# An antibody Fv against tRNA 2-thiouridine synthesizing protein B

Target, from Methanosarcinaceae: MIMSKVHQKKRSYENGGILKDVFLLTKSPDHVRTRLCWRLITQSENVVLYLTGDGVYNLLCPSVQKLPPKKILVCKEDQKARGVQIEGIVITLIDFYDRMIEDIMDEKNKVYVF

Starting Fv: VH: QVQLQQWGAGLLKPSETLSLTCAVYGGSISGYLWSWIRQPPGKGLEWIGEIHTNGYRSYNPSLKSRVTISVDTSKNQFSLKLSSVTAADTAVYYCARTRQPDDYLVTDNWGQGTLVTVSS VL: DVVMTQSPLSLPVTPGEPASISCRSSQSLVRSSSLTYLDWYLQKPGQSPQLLIYLISKRFSGVPDRFSGSGSGTDFTLKISRVEAEDVGVYYCMQMGEDQSTFGQGTKVEIK

Predicted starting complex, target first:
Amino acid sequence: MIMSKVHQKKRSYENGGILKDVFLLTKSPDHVRTRLCWRLITQSENVVLYLTGDGVYNLLCPSVQKLPPKKILVCKEDQKARGVQIEGIVITLIDFYDRMIEDIMDEKNKVYVF
Amino acid sequence: QVQLQQWGAGLLKPSETLSLTCAVYGGSISGYLWSWIRQPPGKGLEWIGEIHTNGYRSYNPSLKSRVTISVDTSKNQFSLKLSSVTAADTAVYYCARTRQPDDYLVTDNWGQGTLVTVSS
Amino acid sequence: DVVMTQSPLSLPVTPGEPASISCRSSQSLVRSSSLTYLDWYLQKPGQSPQLLIYLISKRFSGVPDRFSGSGSGTDFTLKISRVEAEDVGVYYCMQMGEDQSTFGQGTKVEIK
């Protein structure tokens, strides 16, 4: 259950703000866990958001305006497979999963999966 | 093929507000990052900040308290305001576009530069 | 903040000879094995900066093949295999970060 991580890790923020809150969102905009994801994002100071699977549909929603374009990373293959097209800067990575794994494995980061 | 042309007052007194405009020709302002960079005479380049038409803004922390970057999509223009100027703000100011032609970002279009002099 | 440090700051060269410019970042710029936003610009006298190299080593459109970039992590290099008179100017490296971008101090290349 992801909610328990939010309550337990306040102390890690005191060491200069280097930590990232890594959000992996796989659910469509209508999913109840997607709403939770966005609520947690609004409480985080340093966010990176990875969109995979049905999570790429979130690009079509106003919620993405809560984050700087450079902090939203999208699986190119999942985006193409679902026909999701947007105008604007969204970083689509040829090595998306390698980058995501690097962020997940960094002990300084907190990871939230939806 | 996109061209950037910039203008604004070139001579200011201390404490005034610097105001520059950059117009975009040959393309739409929507969907890109637009930035301001400055260069004091005889010195190097300093990134000031950037704006996206979706409302995202980011500023150089050393200038953040004095900087405002704005976009006017109806005029296809974006602008820089820098308040409370001093002689240290004397520089050539450039506007620029950042785009994503593939899986990478490039800043490949720059305005012609505008010299702003702040008298002592 | 990421600090970019160039060396040398001044580089007089003889036409036809190679030139090499170093750029070092205060933090690793590696985001993935294939995408590191480290760019090089040339500012010719009296002109706006122009993009030469992006993603460490990729030449921008129209840039001659005598220019090459390399490096990884914190250490990056721009090389000119045979300097020509038109190559004079100030060369800048730049890192493009998530929150801000920063330039090196510049390297002034001059023909002797």
């Amino acid at each position: 259950m992801i909610m328990s991580k939010v309550h337990q890790k306040k102390r890690s923020y005191e060491n200069g703000g280097i930590l990232k809150d890594v959000f992996l969102l796989t659910k469509s905009p209508d999913h109840v866990r997607t709403r939770l994801c966005w609520r947690l994002i609004t409480q985080s100071e340093n966010v990176v958001l990875y969109l995979t699977g049905d999570g790429v549909y979130n690009l079509l929603c106003p919620s993405v305006q809560k984050l700087p374009p450079k902090k939203i990373l999208v699986c190119k293959e999942d985006q193409k497979a679902r026909g999701v097209q947007i105008e604007g800067i969204v970083i689509t990575l040829i090595d998306f999963y390698d980058r995501m794994i690097e962020d997940i494995m960094d002990e300084k980061n907190k990871v939230y999966v939806f | 093929q996109v061209q950037l042309q910039q203008w604004g007052a070139g001579l200011l007194k201390p404490s005034e507000t610097l105001s520059l405009t950059c117009a975009v020709y040959g393309g739409s302002i929507s969907g890109y990052l637009w930035s301001w960079i400055r260069q004091p005479p005889g010195k190097g380049l300093e990134w000031i900040g950037e704006i996206h038409t979706n409302g995202y803004r980011s500023y150089n922390p050393s200038l953040k308290s004095r900087v405002t970057i704005s976009v006017d999509t109806s005029k296809n223009q974006f602008s820089l305001k820098l308040s409370s100027v001093t002689a240290a703000d004397t520089a050539v100011y450039y506007c620029a576009r950042t785009r994503q032609p593939d899986d990478y970002l490039v800043t490949d279009n720059w305005g012609q530069g505008t010299l702003v002099t702040v008298s002592s | 903040d990421v600090v970019m440090t160039q060396s040398p700051l001044s580089l007089p060269v003889t036409p036809g000879e190679p030139a090499s410019i170093s750029c070092r970042s205060s933090q690793s710029l590696v985001r993935s094995s294939s995408l590191t936003y480290l760019d090089w610009y040339l500012q010719k006298p009296g002109q706006s900066p122009q993009l030469l190299i992006y993603l460490i080593s990729k030449r921008f459109s129209g840039v001659p093949d005598r220019f090459s970039g390399s490096g990884s992590g914190t250490d990056f290099t721009l090389k000119i295999s045979r300097v020509e008179a038109e190559d004079v100017g100030v060369y800048y490296c730049m890192q493009m970060g998530e929150d801000q971008s920063t330039f090196g101090q510049g390297t002034k290349v001059e023909i002797k």

The site spans the target's Pro68, Pro69, Lys70 and Lys71, the stretch around Ile89, and charged residues such as Lys76 and Arg99. The binder's heavy and light chains, HC and LC, are each numbered sequentially. All structures and binding effects here are computed, not measured. Each mutant is compared with the incumbent, the best design so far.

## The heavy-chain loops

What does HC Glu50Asp, in CDR-H2, do to the starting design? Computed binding goes down. Glu50 forms a salt bridge with target Lys70, whereas the mutant has no reliable pose. Aspartate keeps the charge but is one carbon shorter, so reach may matter.

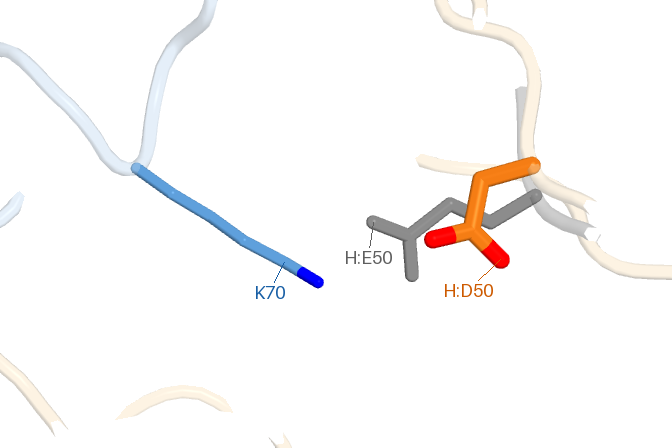
HC Glu50Asp near target Lys70, with the old side chain gray, the new one orange and target residues blue. Here and below, any dashes link polar atoms that lie close in one sampled model; some don't hold up in repeat predictions, and the text doesn't count them.

How does HC Gln100Phe fare in CDR-H3? It lowers computed binding. Gln100 grazes target Ile89 through Thr92, and with phenylalanine the complex becomes uncertain. A rigid ring may fit poorly where a flexible, polar side chain lay.

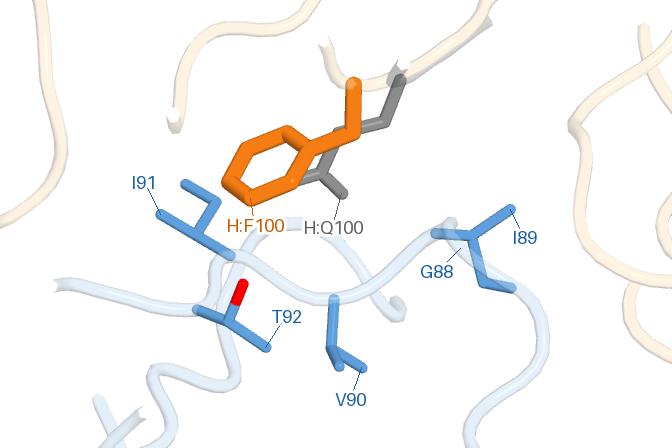
HC Gln100Phe with target Gly88 through Thr92.

What about HC Leu33Gly, in CDR-H1? Down goes computed binding, and no clear pose emerges. Leu33 packs against target Ile89, a hydrophobic contact that glycine has no side chain to make.

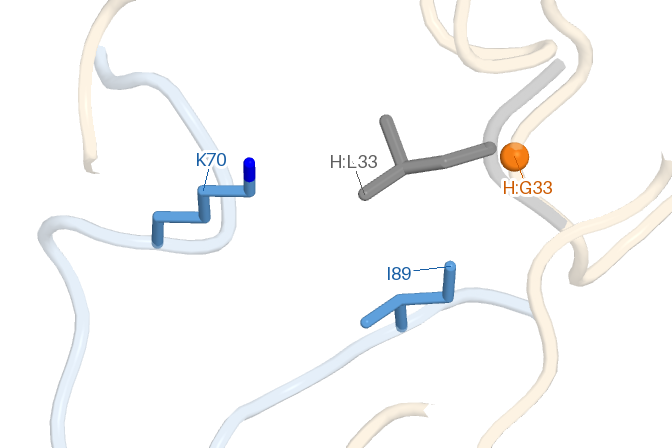
HC Leu33Gly with target Lys70 and Ile89.

## The CDR1 and CDR2 loops

What happens when HC Asn54Gly is paired with LC Ser34Gly? Computed binding goes up, and this mutant becomes the incumbent. HC Asn54 brushes target Gln65 and Pro69, while glycine brushes only Gln65. LC position 34 trades a hydrogen bond to target Asp95 for a light touch on target Arg99.

The pose also shifts. LC Ser32 gains hydrogen bonds to target Lys20 and Asp103, and LC Arg31 no longer sits close to the like charge of target Arg99. The glycines may let the loops settle differently, but neither can take the credit alone.

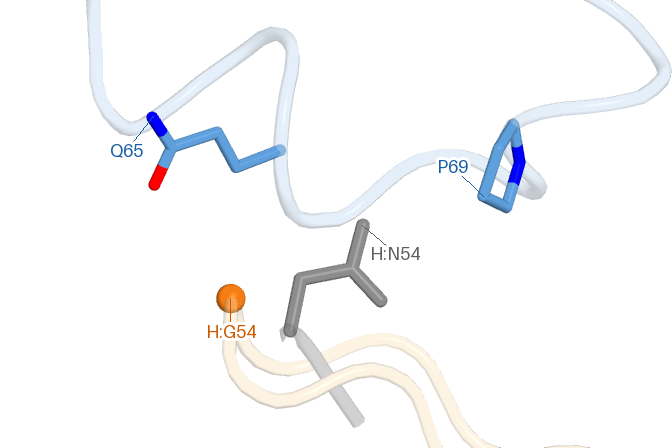
HC Asn54Gly with target Gln65 and Pro69.

What does HC Glu50Asp do in this background? Computed binding drops sharply. The incumbent's Glu50 still pairs with target Lys70, and the shorter acid again yields no dependable pose.

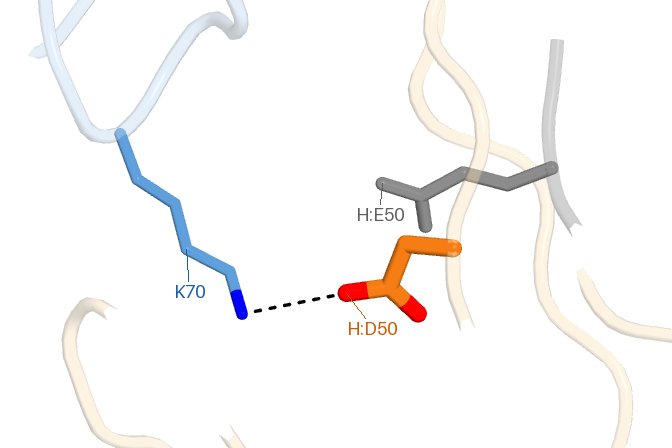
HC Glu50Asp with target Lys70.

How does HC Leu33Val compare? Computed binding goes far down, leaving the placement in doubt. Leu33 now rests on both target Pro69 and Ile89. Valine is hydrophobic too, but it is shorter and branches next to the backbone, so it probably cannot fill the same space.

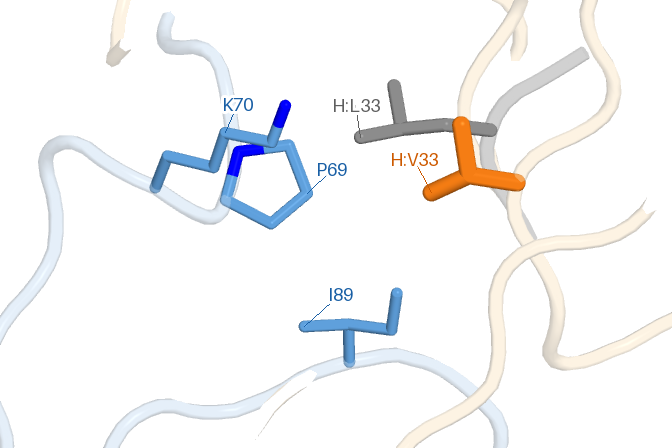
HC Leu33Val with target Pro69, Lys70 and Ile89.

What follows from HC Tyr56Phe together with LC Ser32Ala? Computed binding falls steeply, with no settled pose. Tyr56 lies along target Lys66 through Pro69, and Ser32 hydrogen-bonds to target Lys20 and Asp103. Each mutation removes a hydroxyl. Serine's has evident partners, but the two effects cannot be separated.

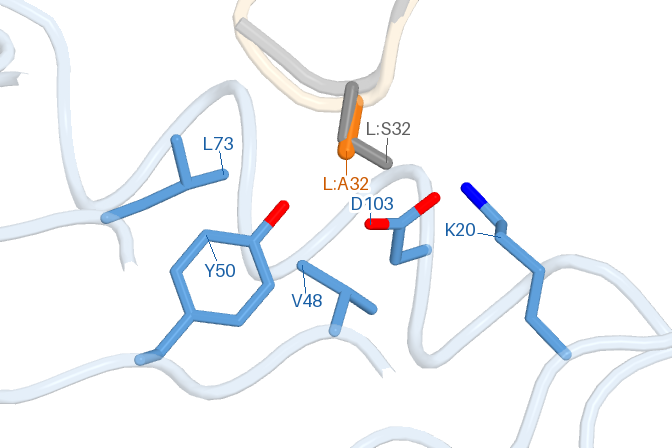
LC Ser32Ala with target Lys20, Tyr50 and Asp103.

## CDR-L3 and the surrounding loops

What comes of LC Glu98Asp, in CDR-L3? Computed binding goes up, giving a new incumbent. Both acids pack against target Lys70 and Lys71, a sensible place for negative charge. The contacts do not explain the gain, and the salt bridge from HC Glu50 to target Lys70 is actually lost.

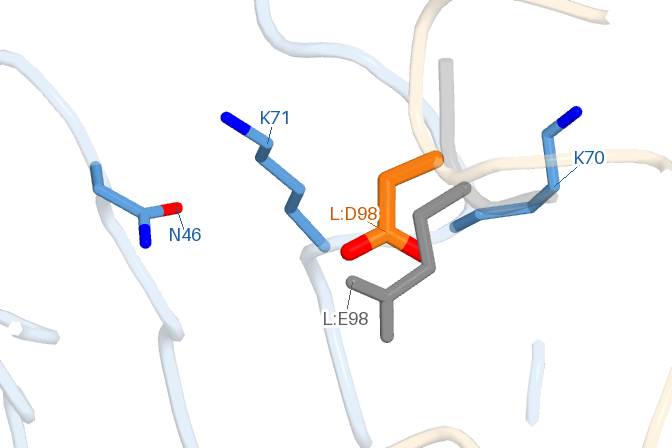
LC Glu98Asp with target Lys70 and Lys71.

How does CDR-H2 respond to HC His52Phe? Computed binding goes down. Histidine skims target Gln65, Pro69 and Ile89, whereas phenylalanine packs on Gln65 and Pro69, and HC Glu50 regains its salt bridge. Losing histidine's polar ring could carry a cost, though these contacts do not show one.

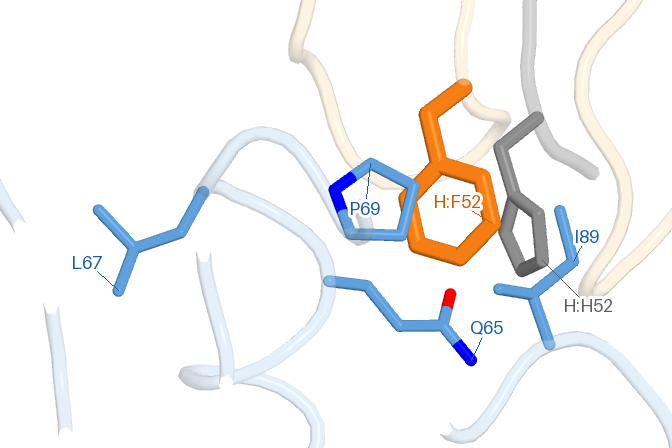
HC His52Phe with target Gln65, Pro69 and Ile89.

Where do LC Gly34Ser and LC Met96Asn lead together? They bring computed binding down. Position 34 grazes target Arg99 either way, and Asn96 hydrogen-bonds to target Lys70, which methionine only brushed. However, LC Ser32 loses its bonds to target Lys20 and Asp103, and HC Gln100 stops packing on target Ile89. Those losses plausibly outweigh the new bond.

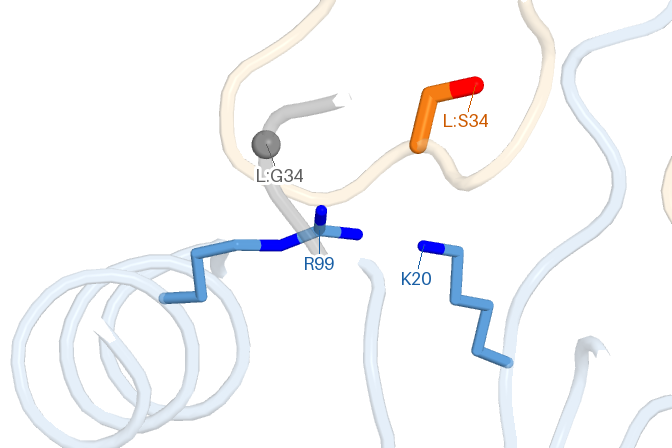
LC Gly34Ser with target Lys20 and Arg99, the old binder laid onto the new pose.

What about HC Tyr32Gly with LC Ser32Lys? Computed binding plunges, and the model finds no convincing pose. The tyrosine only grazes target Ile89, though it may support its own loop. Lysine replaces the small serine bonded to target Lys20 and Asp103, putting a long, positive side chain near that Lys20. Either mutation could be responsible.

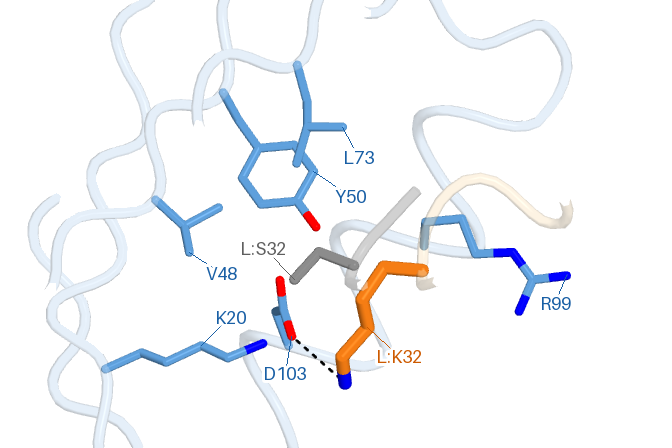
LC Ser32Lys with target Lys20, Arg99 and Asp103.

How do LC Ser33Leu and LC Asp98Glu work as a pair? Computed binding declines. Ser33 lightly touches target Leu73, Ile91, Leu93 and Arg99, while leucine packs on target Lys70 and Ile91. Glu98 forms a salt bridge with target Lys71, where aspartate packed on both lysines.

The pose shifts, adding HC contacts with target Lys70 and Lys76, but HC Tyr56 loses its backbone hydrogen bond to target Gln65 and its packing on target Lys66 and Leu67. The trade looks unfavorable, although the reversal at position 98 may itself contribute.

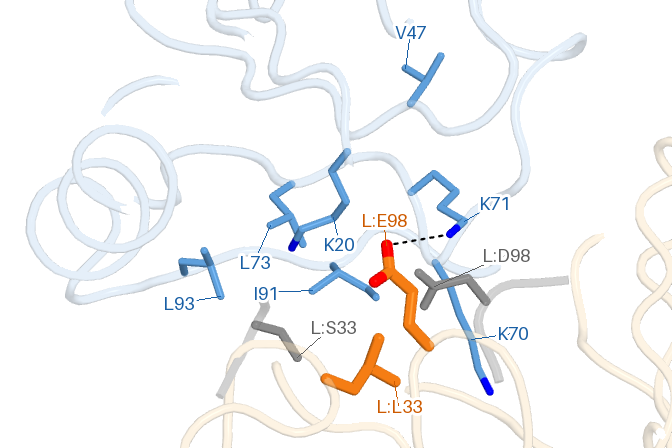
LC Asp98Glu and LC Ser33Leu with target Lys70, Lys71, Leu73 and Ile91.

What is the effect of LC Asp99Asn? Computed binding goes down. Aspartate packs on target Pro68 and forms a salt bridge with target Lys71, while asparagine holds no lasting contact. HC Tyr56 also loses its backbone bond, although HC Glu50 and LC Met96 gain contacts with target Lys70. Since the acid and amide are similar in shape, charge is the likely difference.

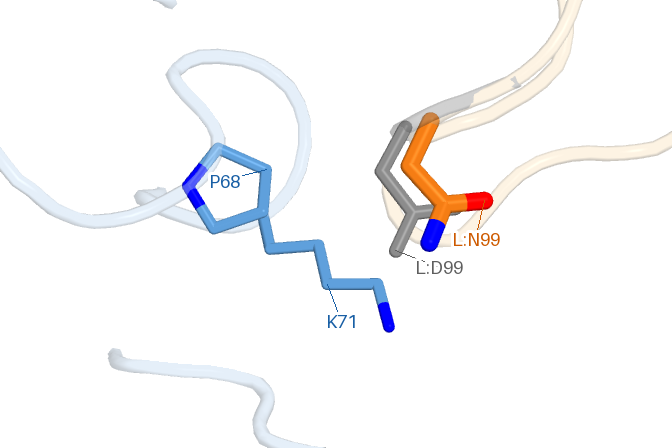
LC Asp99Asn with target Pro68 and Lys71.

## The rim of the interface and the Lys70 region

How does CDR-H1 take HC Gly31Ile? Computed binding goes down a long way, with no trustworthy pose. Gly31 just touches target Glu87, Gly88 and Ile89. A branched side chain may crowd that loop, or restrict a backbone shape that glycine allows.

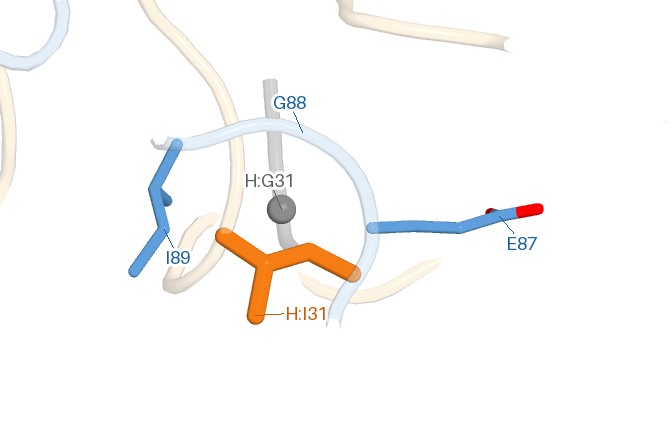
HC Gly31Ile with target Glu87, Gly88 and Ile89.

And LC Met96Lys, in CDR-L3? A large fall in computed binding follows, and the pose is unresolved. Methionine sits in faint contact with target Lys70, so a positive charge here probably meets repulsion.

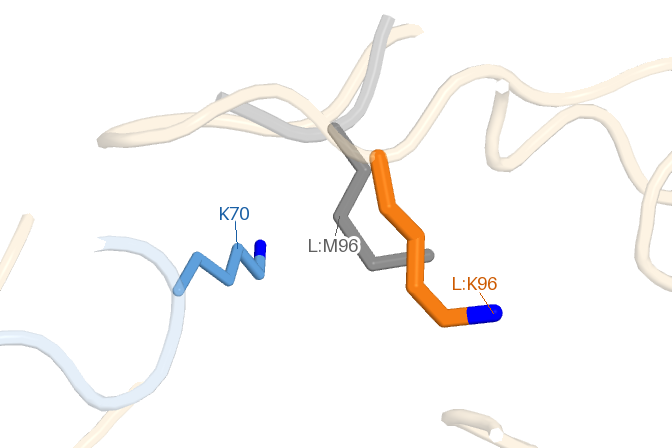
LC Met96Lys with target Lys70.

What does HC Ser30Arg do in CDR-H1? Computed binding goes up, and the mutant takes over as incumbent. Serine and arginine both only graze target Glu87. No salt bridge appears, so attraction at a distance is a possible explanation at most.

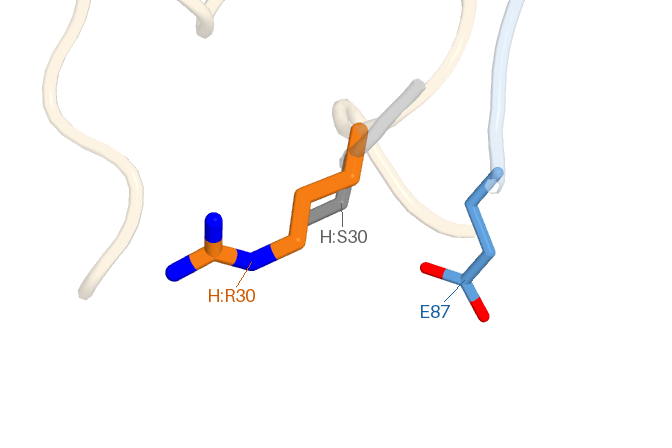
HC Ser30Arg with target Glu87.

What happens with HC Leu33Pro? Computed binding sinks sharply, and no firm pose remains. Proline lacks leucine's reach toward target Pro69 and Ile89 and also constrains the backbone. Taken with glycine and valine, it suggests that this position needs leucine's length and shape.

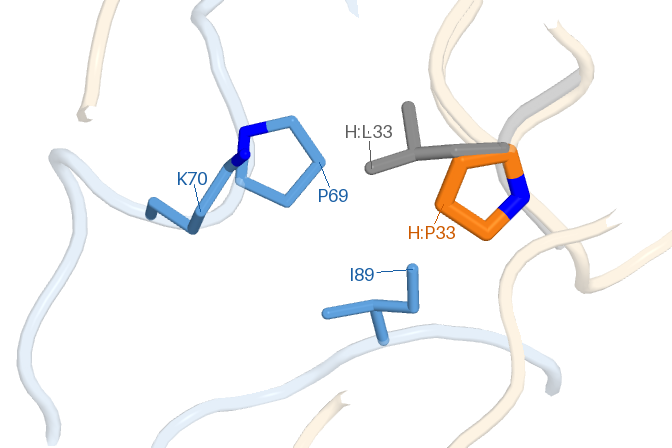
HC Leu33Pro with target Pro69, Lys70 and Ile89, the mutant laid onto the earlier design's pose.

## The whole interface

The best design carries HC Ser30Arg, HC Asn54Gly, LC Ser34Gly and LC Glu98Asp. Its computed binding is far above that of the start, and its predicted interface is moderately confident.

Final Fv: VH: QVQLQQWGAGLLKPSETLSLTCAVYGGSIRGYLWSWIRQPPGKGLEWIGEIHTGGYRSYNPSLKSRVTISVDTSKNQFSLKLSSVTAADTAVYYCARTRQPDDYLVTDNWGQGTLVTVSS VL: DVVMTQSPLSLPVTPGEPASISCRSSQSLVRSSGLTYLDWYLQKPGQSPQLLIYLISKRFSGVPDRFSGSGSGTDFTLKISRVEAEDVGVYYCMQMGDDQSTFGQGTKVEIK

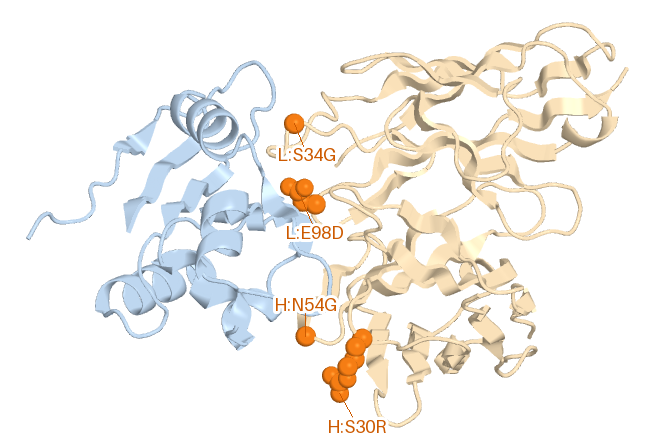
The final complex, with the target pale blue, the binder pale orange and side chains that differ from the start as orange spheres.

The predictions favor hydrophobic packing around target Pro69 and Ile89. HC Leu33 covers both, HC Leu105 lies against target Lys70 and Ile89, and HC Tyr56 runs along target Lys66 through Pro69. HC Gln100 packs on target Ile89 and hydrogen-bonds to the backbone of target Val90.

Near the target's lysines, they favor acids: LC Asp98 beside Lys70 and Lys71, LC Asp99 paired with Lys71, and HC Asp103 paired with Lys76. The backbone of LC Gly97 bonds to target Lys70, and the small, polar LC Ser32 links target Lys20 and Asp103. Arginine suits HC 30, and the glycines at HC 54 and LC 34 are supported as a pair.

The predictions argue against shortening HC Leu33 or Glu50, adding bulk at HC 31, placing phenylalanine at HC 52 or 100, putting lysine at LC 96, and neutralizing LC Asp99. They also give little reason to seek a new contact that costs the existing hold of HC Tyr56 or LC Ser32.